Mutating a helical minibinder against an OsmC family protein

The starting design is a 72-residue minibinder that lays its second and third helices against a largely helical surface of an OsmC family protein from Micrococcales. The structures and binding effects described here may be plausible, but all are computed and none is measured.

Target sequence: MADEQAGLSAARTGPRSYVARNARGGEVRVGSSQDEGAFTPGELLALALATCTLMSAEWPLSRRLGEDFAATATVTTRKDAQANRYVAAAVELALDTSGLTGTQREELSRVLERAAASACTVGRTLEAGLPHRMSIGHQPDAP

Starting binder sequence: NKKDELKRLYEEAIRLLEEVLKKGKADKSHIEYAKQQAKDVYANAEDNEDEIEAAIEYFEDMIENLKKKLSQ

The two are predicted to dock like this:
């Protein structure tokens, strides 16, 4: 990752409805589970973990499955409703391993877990916890 | 020792990434991403034996891919 990370914002477009943007033209709609075409904040957290896991696995996957490998990830979370927090997440990788032996598949699984532990910023952040703060600033176009 | 081996592999991975970029075999943005990820993996491993061994394996996979790409 570049050592950047300015230019992330979310602007309200209605009740519990936002458009989030980065400085590179990226855009995503954020809303409730009832809003078609939008992700919830929890879904974005889970998908950040899933995609970071895949991106951390690029080298071991390319080496063993070829540069053009196909991959998808699904992610599930478990939430403690009393504490209002996620307590677990599981990322499942769907890969075409038909060219591998059972031993090679077991080795791939081990190597992928180690690669994610080494390279996945999101996974490492979730395991450690992330302190965060909130403050109120001035809106430049106050009514 | 393992720390010296890790340093050697990290430095080789960076050299190969730069060579792949110089030869036009990958997009600049993909190489910049890979270089930053490599720096993070190397830095994360300095204080932990298990992390050092995982990082060595990570760089071995990276180097193998980069050498293959350069040979194409």
């Amino acid at each position: 990752m570049a050592d950047e990370q300015a230019g992330l914002s979310a602007a309200r477009t209605g009740p519990r409805s936002y458009v989030a943007r980065n400085a590179r033209g990226g855009e995503v709609r954020v809303g409730s589970s009832q809003d078609e075409g939008a992700f919830t904040p929890g879904e974005l957290l889970a998908l950040a973990l899933a995609t970071c896991t895949l991106m951390s696995a690029e080298w071991p996957l390319s080496r063993r499955l070829g540069e053009d490998f196909a991959a998808t990830a699904t992610v599930t979370t478990r939430k403690d409703a009393q504490a209002n927090r996620y307590v677990a997440a599981a990322v499942e990788l769907a890969l075409d391993t038909s060219g591998l032996t059972g031993t090679q598949r077991e080795e791939l699984s081990r190597v992928l877990e180690r690669a994610a532990a080494s390279a996945c910023t999101v996974g490492r952040t979730l395991e450690a916890g992330l302190p965060h703060r909130m403050s109120i600033g001035h809106q430049p176009d106050a009514p | 020792n393992k720390k010296d081996e890790l340093k050697r592999l990290y430095e080789e991975a960076i050299r190969l990434l730069e060579e792949v970029l110089k030869k036009g075999k990958a997009d600049k943005s993909h190489i910049e991403y890979a270089k930053q990820q490599a720096k993070d993996v190397y830095a994360n491993a300095e204080d932990n034996e298990d992390e050092i061994e995982a990082a060595i394996e990570y760089f071995e996979d990276m180097i193998e891919n980069l050498k293959k790409k350069l040979s194409q």

Along the binder's second helix, Y33 rests on target M55, Q37 and V41 cover the patch formed by target S118 and A119, and N44 meets target R124. From the third helix, Y58, D61, M62, N65 and L66 gather around target W59. That helix also makes salt bridges: E57 with target R110 and R114, D61 with target R63 and R64, and K69 with target E67. Each mutant is made from the best design so far and compared with it, and a mutation is carried forward only if it improves the prediction.

The first mutant, Q36->R in the second helix, is expected to leave affinity about the same. The glutamine only grazes A2 and D3 near the target's N terminus, and the arginine finds no lasting partner, so there appears to be little to lose or gain.

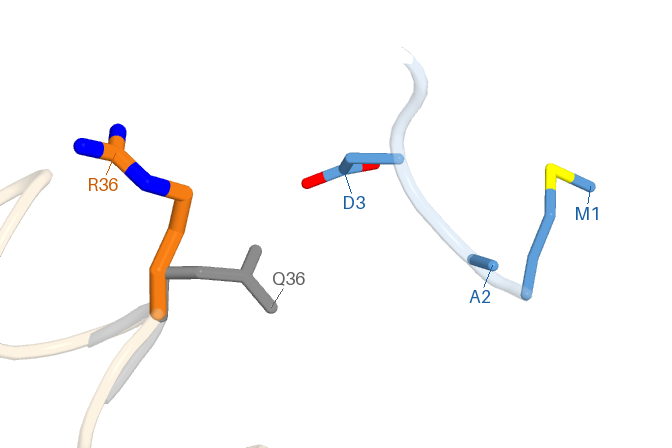
Q36->R near target M1, A2 and D3, with the old side chain in gray, the new one in orange and target residues in blue. The close-ups each come from a single predicted structure, whose polar contacts are dashed; the text counts only contacts that most of the models share.

In the third helix, M62->R is expected to reduce affinity sharply. The methionine lies against target W59, a natural match between a flexible nonpolar side chain and a broad aromatic ring. The arginine mutant cannot be placed on the target with confidence, so its contacts are unknown, but a charge is probably unwelcome in this spot.

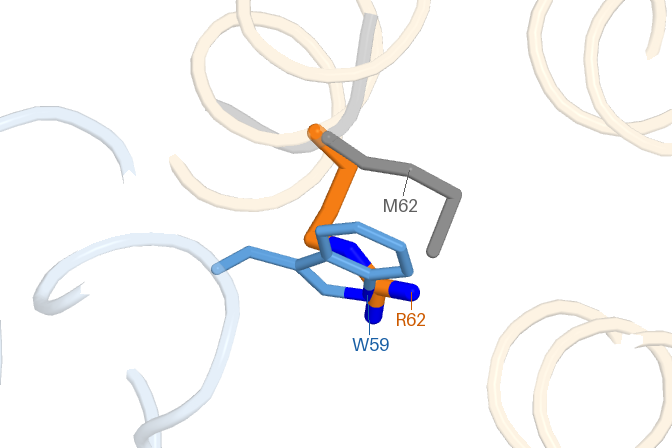
M62->R beside target W59, with the mutant laid onto the earlier design's pose.

E64->P makes no appreciable difference to expected affinity. The glutamate leans on target R63, which the proline hardly reaches. The backbone of binder E60 gains a hydrogen bond to that arginine, while binder N65 loses its bond to the arginine's backbone. Proline often disrupts a helix, so the tolerance here is surprising, but the glutamate stays.

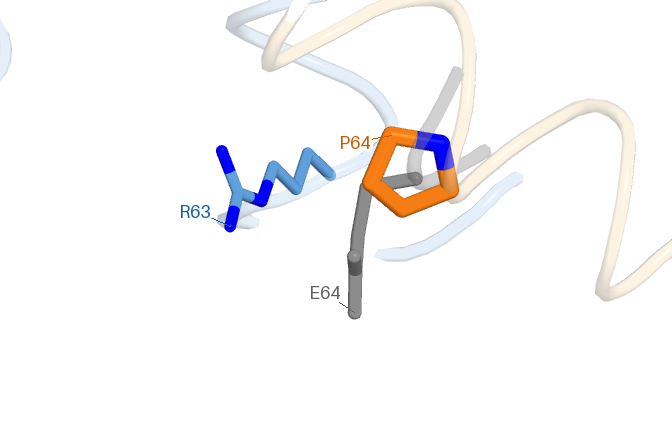
E64->P next to target R63.

With Y33->T, affinity is expected to fall a long way. The tyrosine reaches from the second helix to target M55, whereas the threonine keeps no regular contact with the target. Aromatic rings pair well with methionine, and a short, polar side chain is probably unable to span the gap.

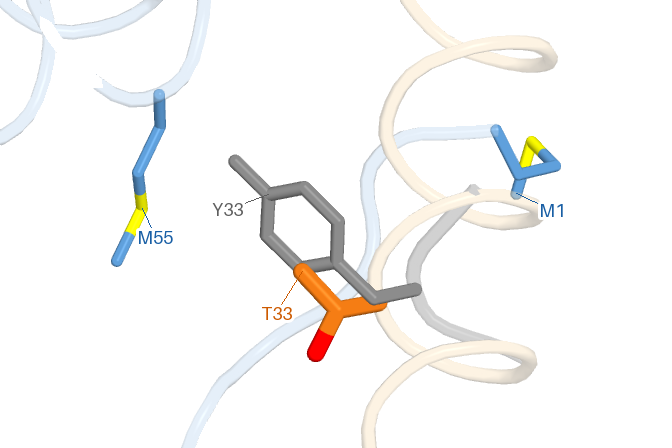
Y33->T with target M1 and M55.

M62->N is expected to reduce affinity greatly. As with arginine, the methionine that touches target W59 is gone and the modelled binding arrangement becomes uncertain. Asparagine is neutral, so charge alone cannot account for both results. The likelier common cause is the loss of nonpolar surface against the tryptophan.

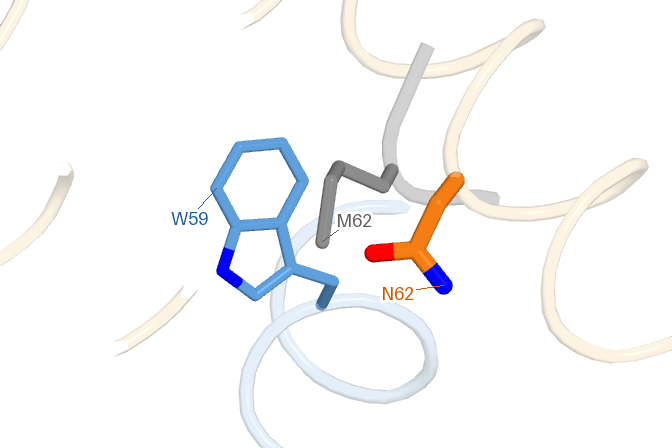
M62->N alongside target W59.

Y33->F should leave affinity essentially unchanged, according to the prediction. Phenylalanine sits on target M55 just as tyrosine does. Taken with the threonine mutant, this suggests that the ring does the work and the hydroxyl is dispensable. With no clear gain, the design keeps its tyrosine.

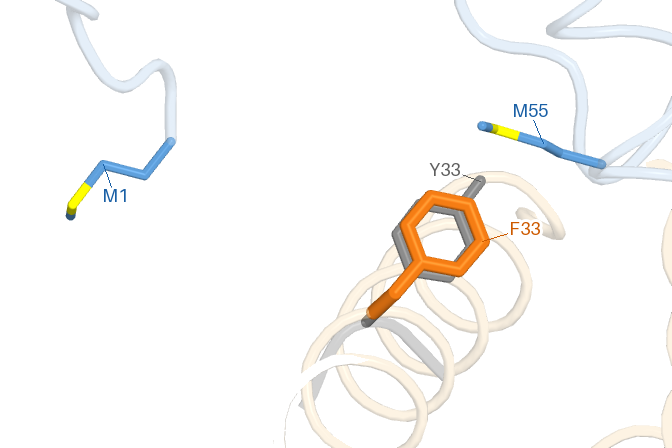
Y33->F shown with target M1 and M55.

The mutation N65->L is expected to reduce affinity. The asparagine fits among target W59, S62 and R63 and hydrogen bonds to the backbone of W59 and R63. Leucine still touches those two residues, but its side chain cannot form hydrogen bonds, and it no longer meets target S62. Its nonpolar contact apparently falls short of repaying what is lost.

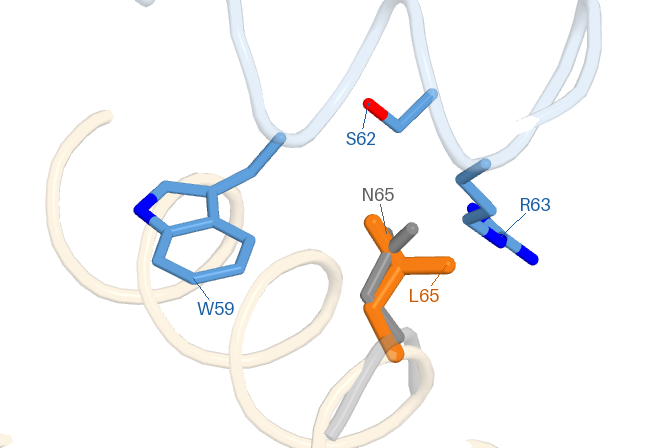
N65->L among target W59, S62 and R63.

A large drop in affinity is expected from E57->R. The glutamate forms salt bridges with target R110 and R114 and touches target V111, although it also sits near the target's negatively charged E107. Arginine gives up the bridges and the V111 contact, and it brings a positive charge close to target R114. Trading attraction for repulsion is the likely cost.

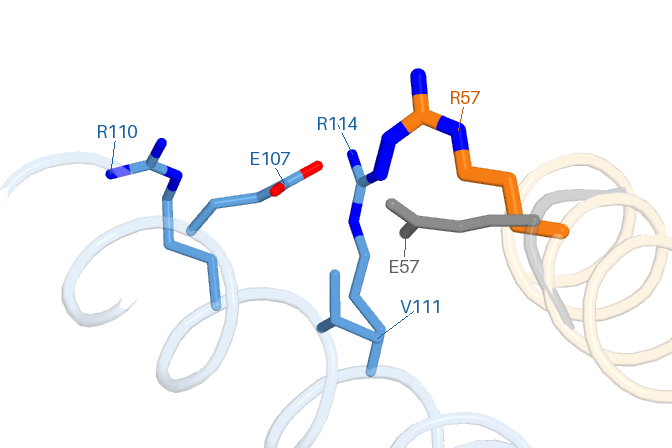
E57->R with target E107, R110, V111 and R114.

D61->E is expected to be neutral for affinity. Both acids form salt bridges with target R63 and R64 and touch target P60, but the longer glutamate exchanges contact with target W59 for V111. Other contacts shuffle too: binder A34 reaches target W59, for example, while binder A54 leaves target R114. The preserved charge pairing seems to matter more than these shifts, and the starting design remains the best so far.

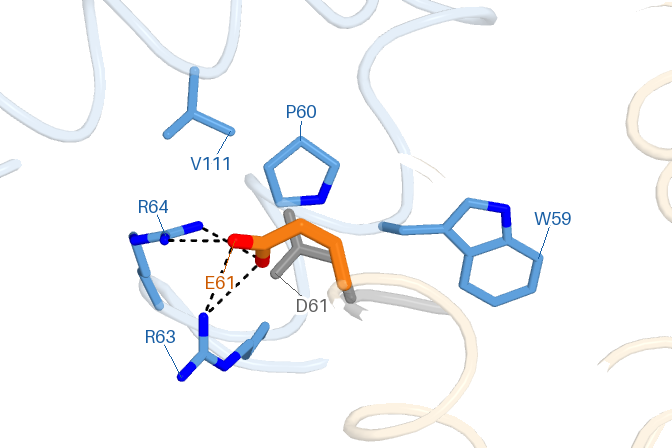
D61->E amid target W59, P60, R63, R64 and V111.

In the first helix, A13->G is expected to enhance affinity. Neither alanine nor glycine has a persistent contact with the target, so the contacts do not explain the gain. Removing a methyl group might let the binder's helices settle differently, but that is a guess, and glycine usually makes a helix less stable. This mutant becomes the best design so far, and G13 is carried forward.

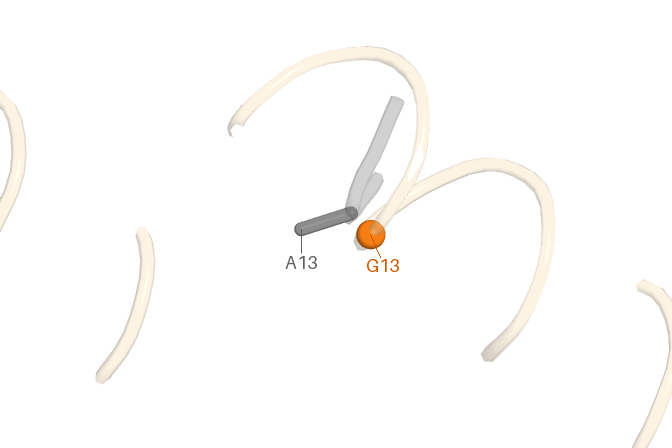
A13->G, with no target residue close enough to be drawn.

On this new background, Y33->V is expected to reduce affinity. Like threonine, valine loses the tyrosine's hold on target M55. Elsewhere, binder N44 gains a hydrogen bond to target R124, and binder E57 loses its salt bridge with target R110. Being nonpolar is apparently not enough at position 33, where only the aromatic side chains have shown the necessary reach.

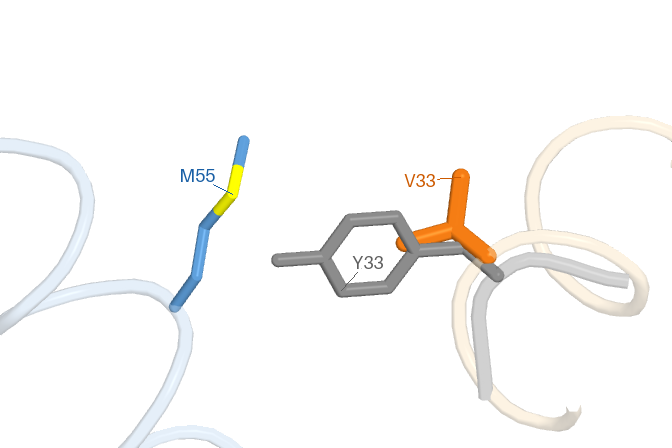
Y33->V near target M55.

N44->P is expected to cut affinity severely. In the best design so far, this second-helix asparagine hydrogen bonds to the backbone of target S118 and rests against target R124. Proline does neither. The changes extend to the third helix, where E57 loses its bridge to target R110 and N65 loses contact with target R63. This suggests that proline distorts its helix and shifts how the whole binder sits.

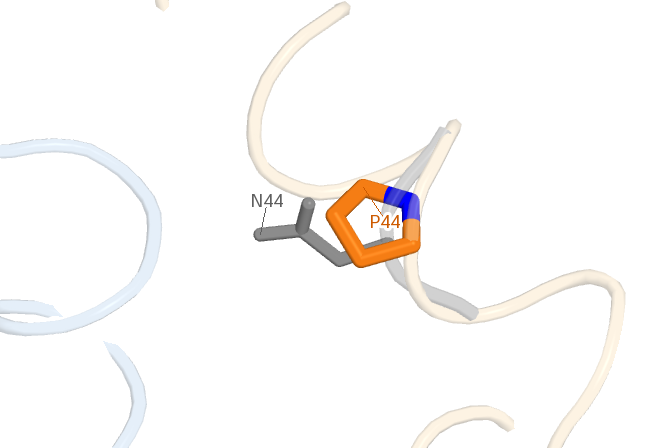
N44->P, with the old binder laid onto the new pose and no target residue near enough to be drawn.

The mutation N65->V is expected to enhance affinity. Valine gives up the asparagine's hydrogen bonds to the target backbone, but it stays against target W59, S62 and R63 and adds contact with target E67. Binder Y58 also gains a hydrogen bond to target W59. Leucine, tried before G13 was present, loses the same backbone bonds without these gains, so the benefit probably comes from valine's compact, branched shape more than from hydrophobicity alone. V65 joins G13 in the best design so far.

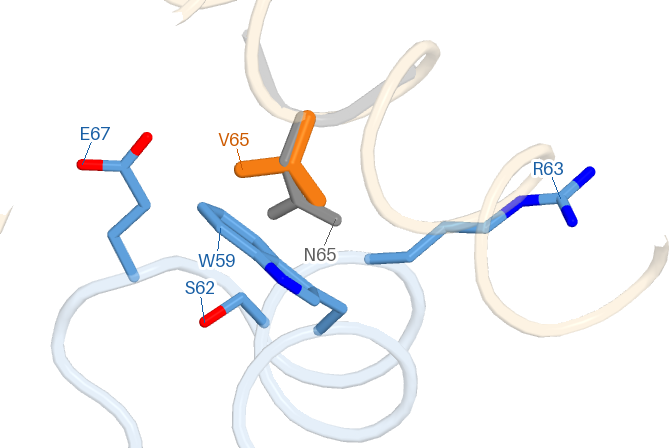
N65->V among target W59, S62, R63 and E67.

Expected affinity holds steady with K22->R. This first-helix position has no sustained contact with the target as either lysine or arginine, and the swap preserves the positive charge. The lysine is retained.

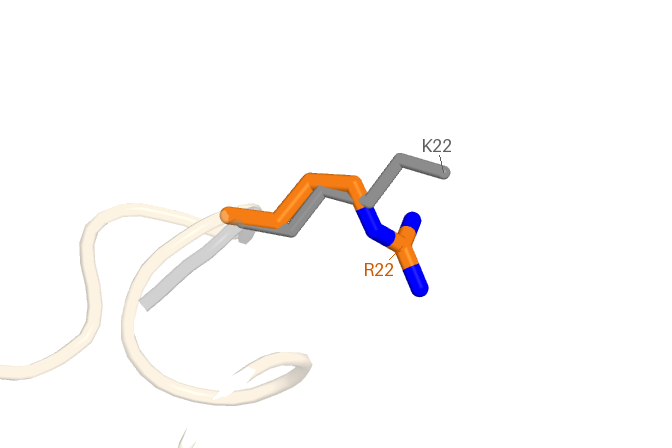
K22->R, with no target residue within drawing distance.

Little change in affinity is expected from E53->D. The glutamate only brushes target R114, while the aspartate mutant makes a backbone hydrogen bond to it. Meanwhile, binder N44 trades its hydrogen bond to the backbone of target S118 for one to target R124. A new hydrogen bond in a model need not bring a net benefit, and this mutation is not kept.

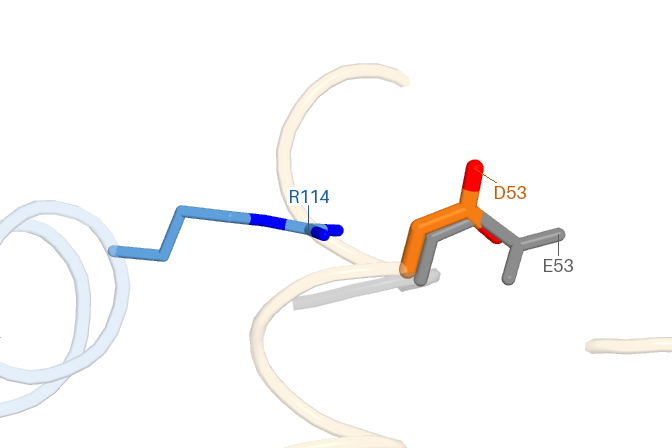
E53->D beside target R114.

Q37->F, in the second helix, is expected to reduce affinity by a wide margin. The glutamine touches target A119, and phenylalanine keeps that contact while extending to target M55 and S56. However, binder V41 comes away from target S118, and binder Y58 loses its hydrogen bond to target W59. The bulky ring may act as a wedge, making its own contacts at the expense of the surrounding fit.

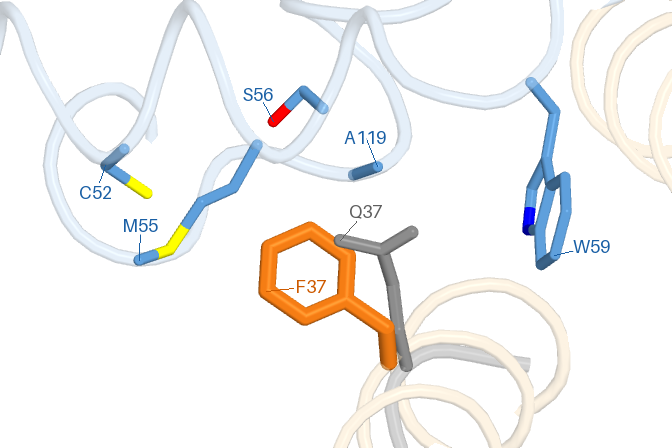
Q37->F with target C52, M55, S56, W59 and A119.

The loop mutation E46->M leaves expected affinity roughly where it is. Neither side chain engages the target consistently. Binder N44 gains a hydrogen bond to target R124 while losing its close packing there and its bond to the backbone of target S118, changes that seem to balance out. The glutamate stays.

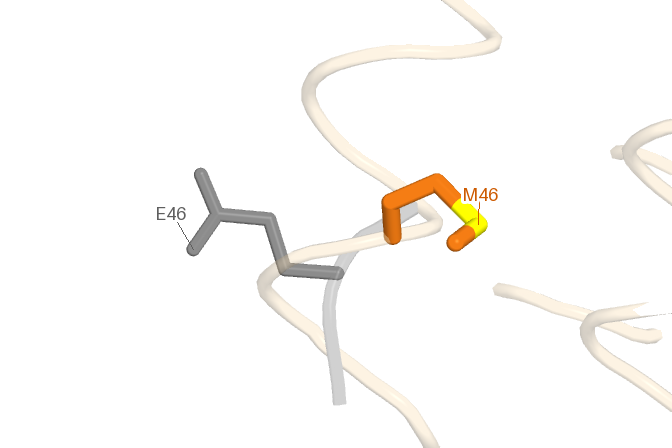
E46->M, with no target residue close enough to appear.

A54->F is expected to lower affinity. The small alanine in the third helix touches target R114, whereas phenylalanine spreads across target R114, A115, S118 and A119. Binder N44 and E51 also gain hydrogen bonds, to target R124 and S118 respectively. Yet binder Q37 and V41 lose their contacts with the target's S118 and A119 patch. The ring appears to displace side chains that already serve this surface well.

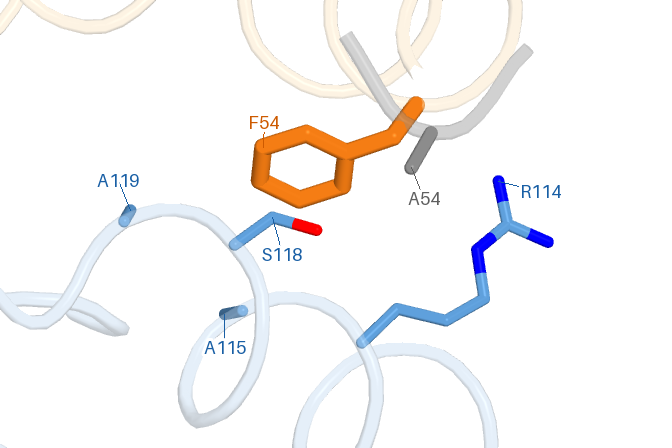
A54->F against target R114, A115, S118 and A119.

Tried with G13 and V65 in place, D61->E is again expected to have little effect on affinity. The salt bridges with target R63 and R64 persist, the side chain moves from target W59 to V111, and binder A34 picks up contact with target W59. Either acid seems to serve, and the aspartate remains.

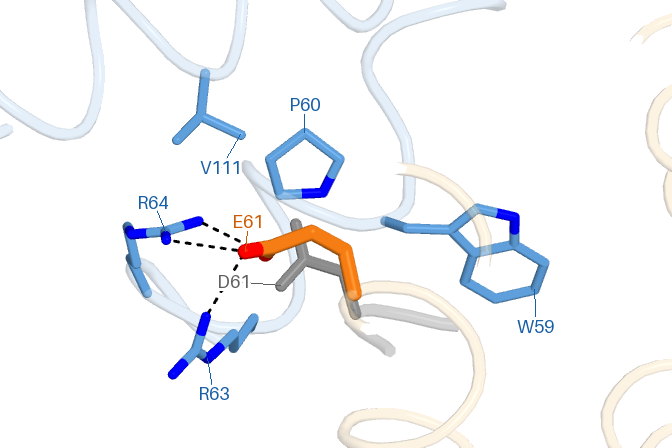
D61->E shown with target W59, P60, R63, R64 and V111.

The best design overall carries A13->G and N65->V. Together they are expected to enhance affinity greatly over the starting design, and the interface is predicted with confidence.

Final binder sequence: NKKDELKRLYEEGIRLLEEVLKKGKADKSHIEYAKQQAKDVYANAEDNEDEIEAAIEYFEDMIEVLKKKLSQ

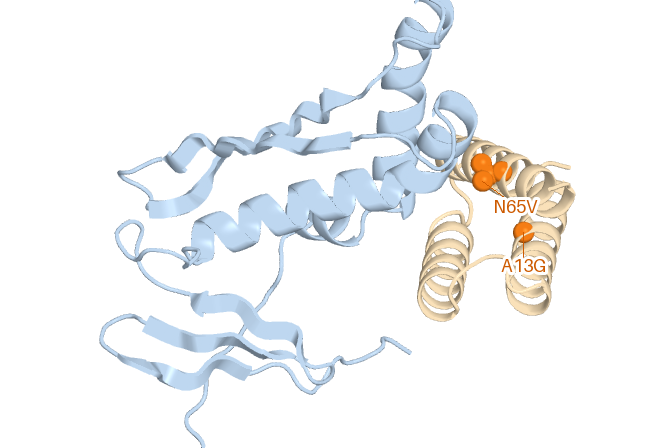
The whole final complex, with the target in pale blue, the binder in pale orange and the changes A13->G and N65->V as orange spheres.

The predictions favor a binder that surrounds target W59 with closely fitting, mostly nonpolar side chains. In the final design, binder L17, Y58, D61, M62, V65 and L66 all touch this tryptophan, and Y58 also hydrogen bonds to it. Methionine is strongly preferred at binder position 62 over the charged and polar replacements tried. At position 65, compact valine fares better than asparagine, while leucine fares worse. Away from the interface, glycine is favored at position 13, for reasons the contacts do not reveal.

Around that center, the predictions favor acids facing the target's arginines: glutamate at binder position 57 for target R110 and R114, and aspartate or glutamate at position 61 for target R63 and R64. On the second helix, they favor an aromatic ring at position 33 to reach target M55, and keeping asparagine at position 44 beside target S118 and R124.

The changes to avoid, for the sake of predicted affinity, are a positive charge at binder position 57, a short side chain at 33, a polar one at 62 and proline at 44. Phenylalanine at 37 or 54 is also disfavored, even though it touches more of the target. The surface around target S118 and A119 seems better suited to the binder's smaller Q37, V41 and A54, which leave room for one another.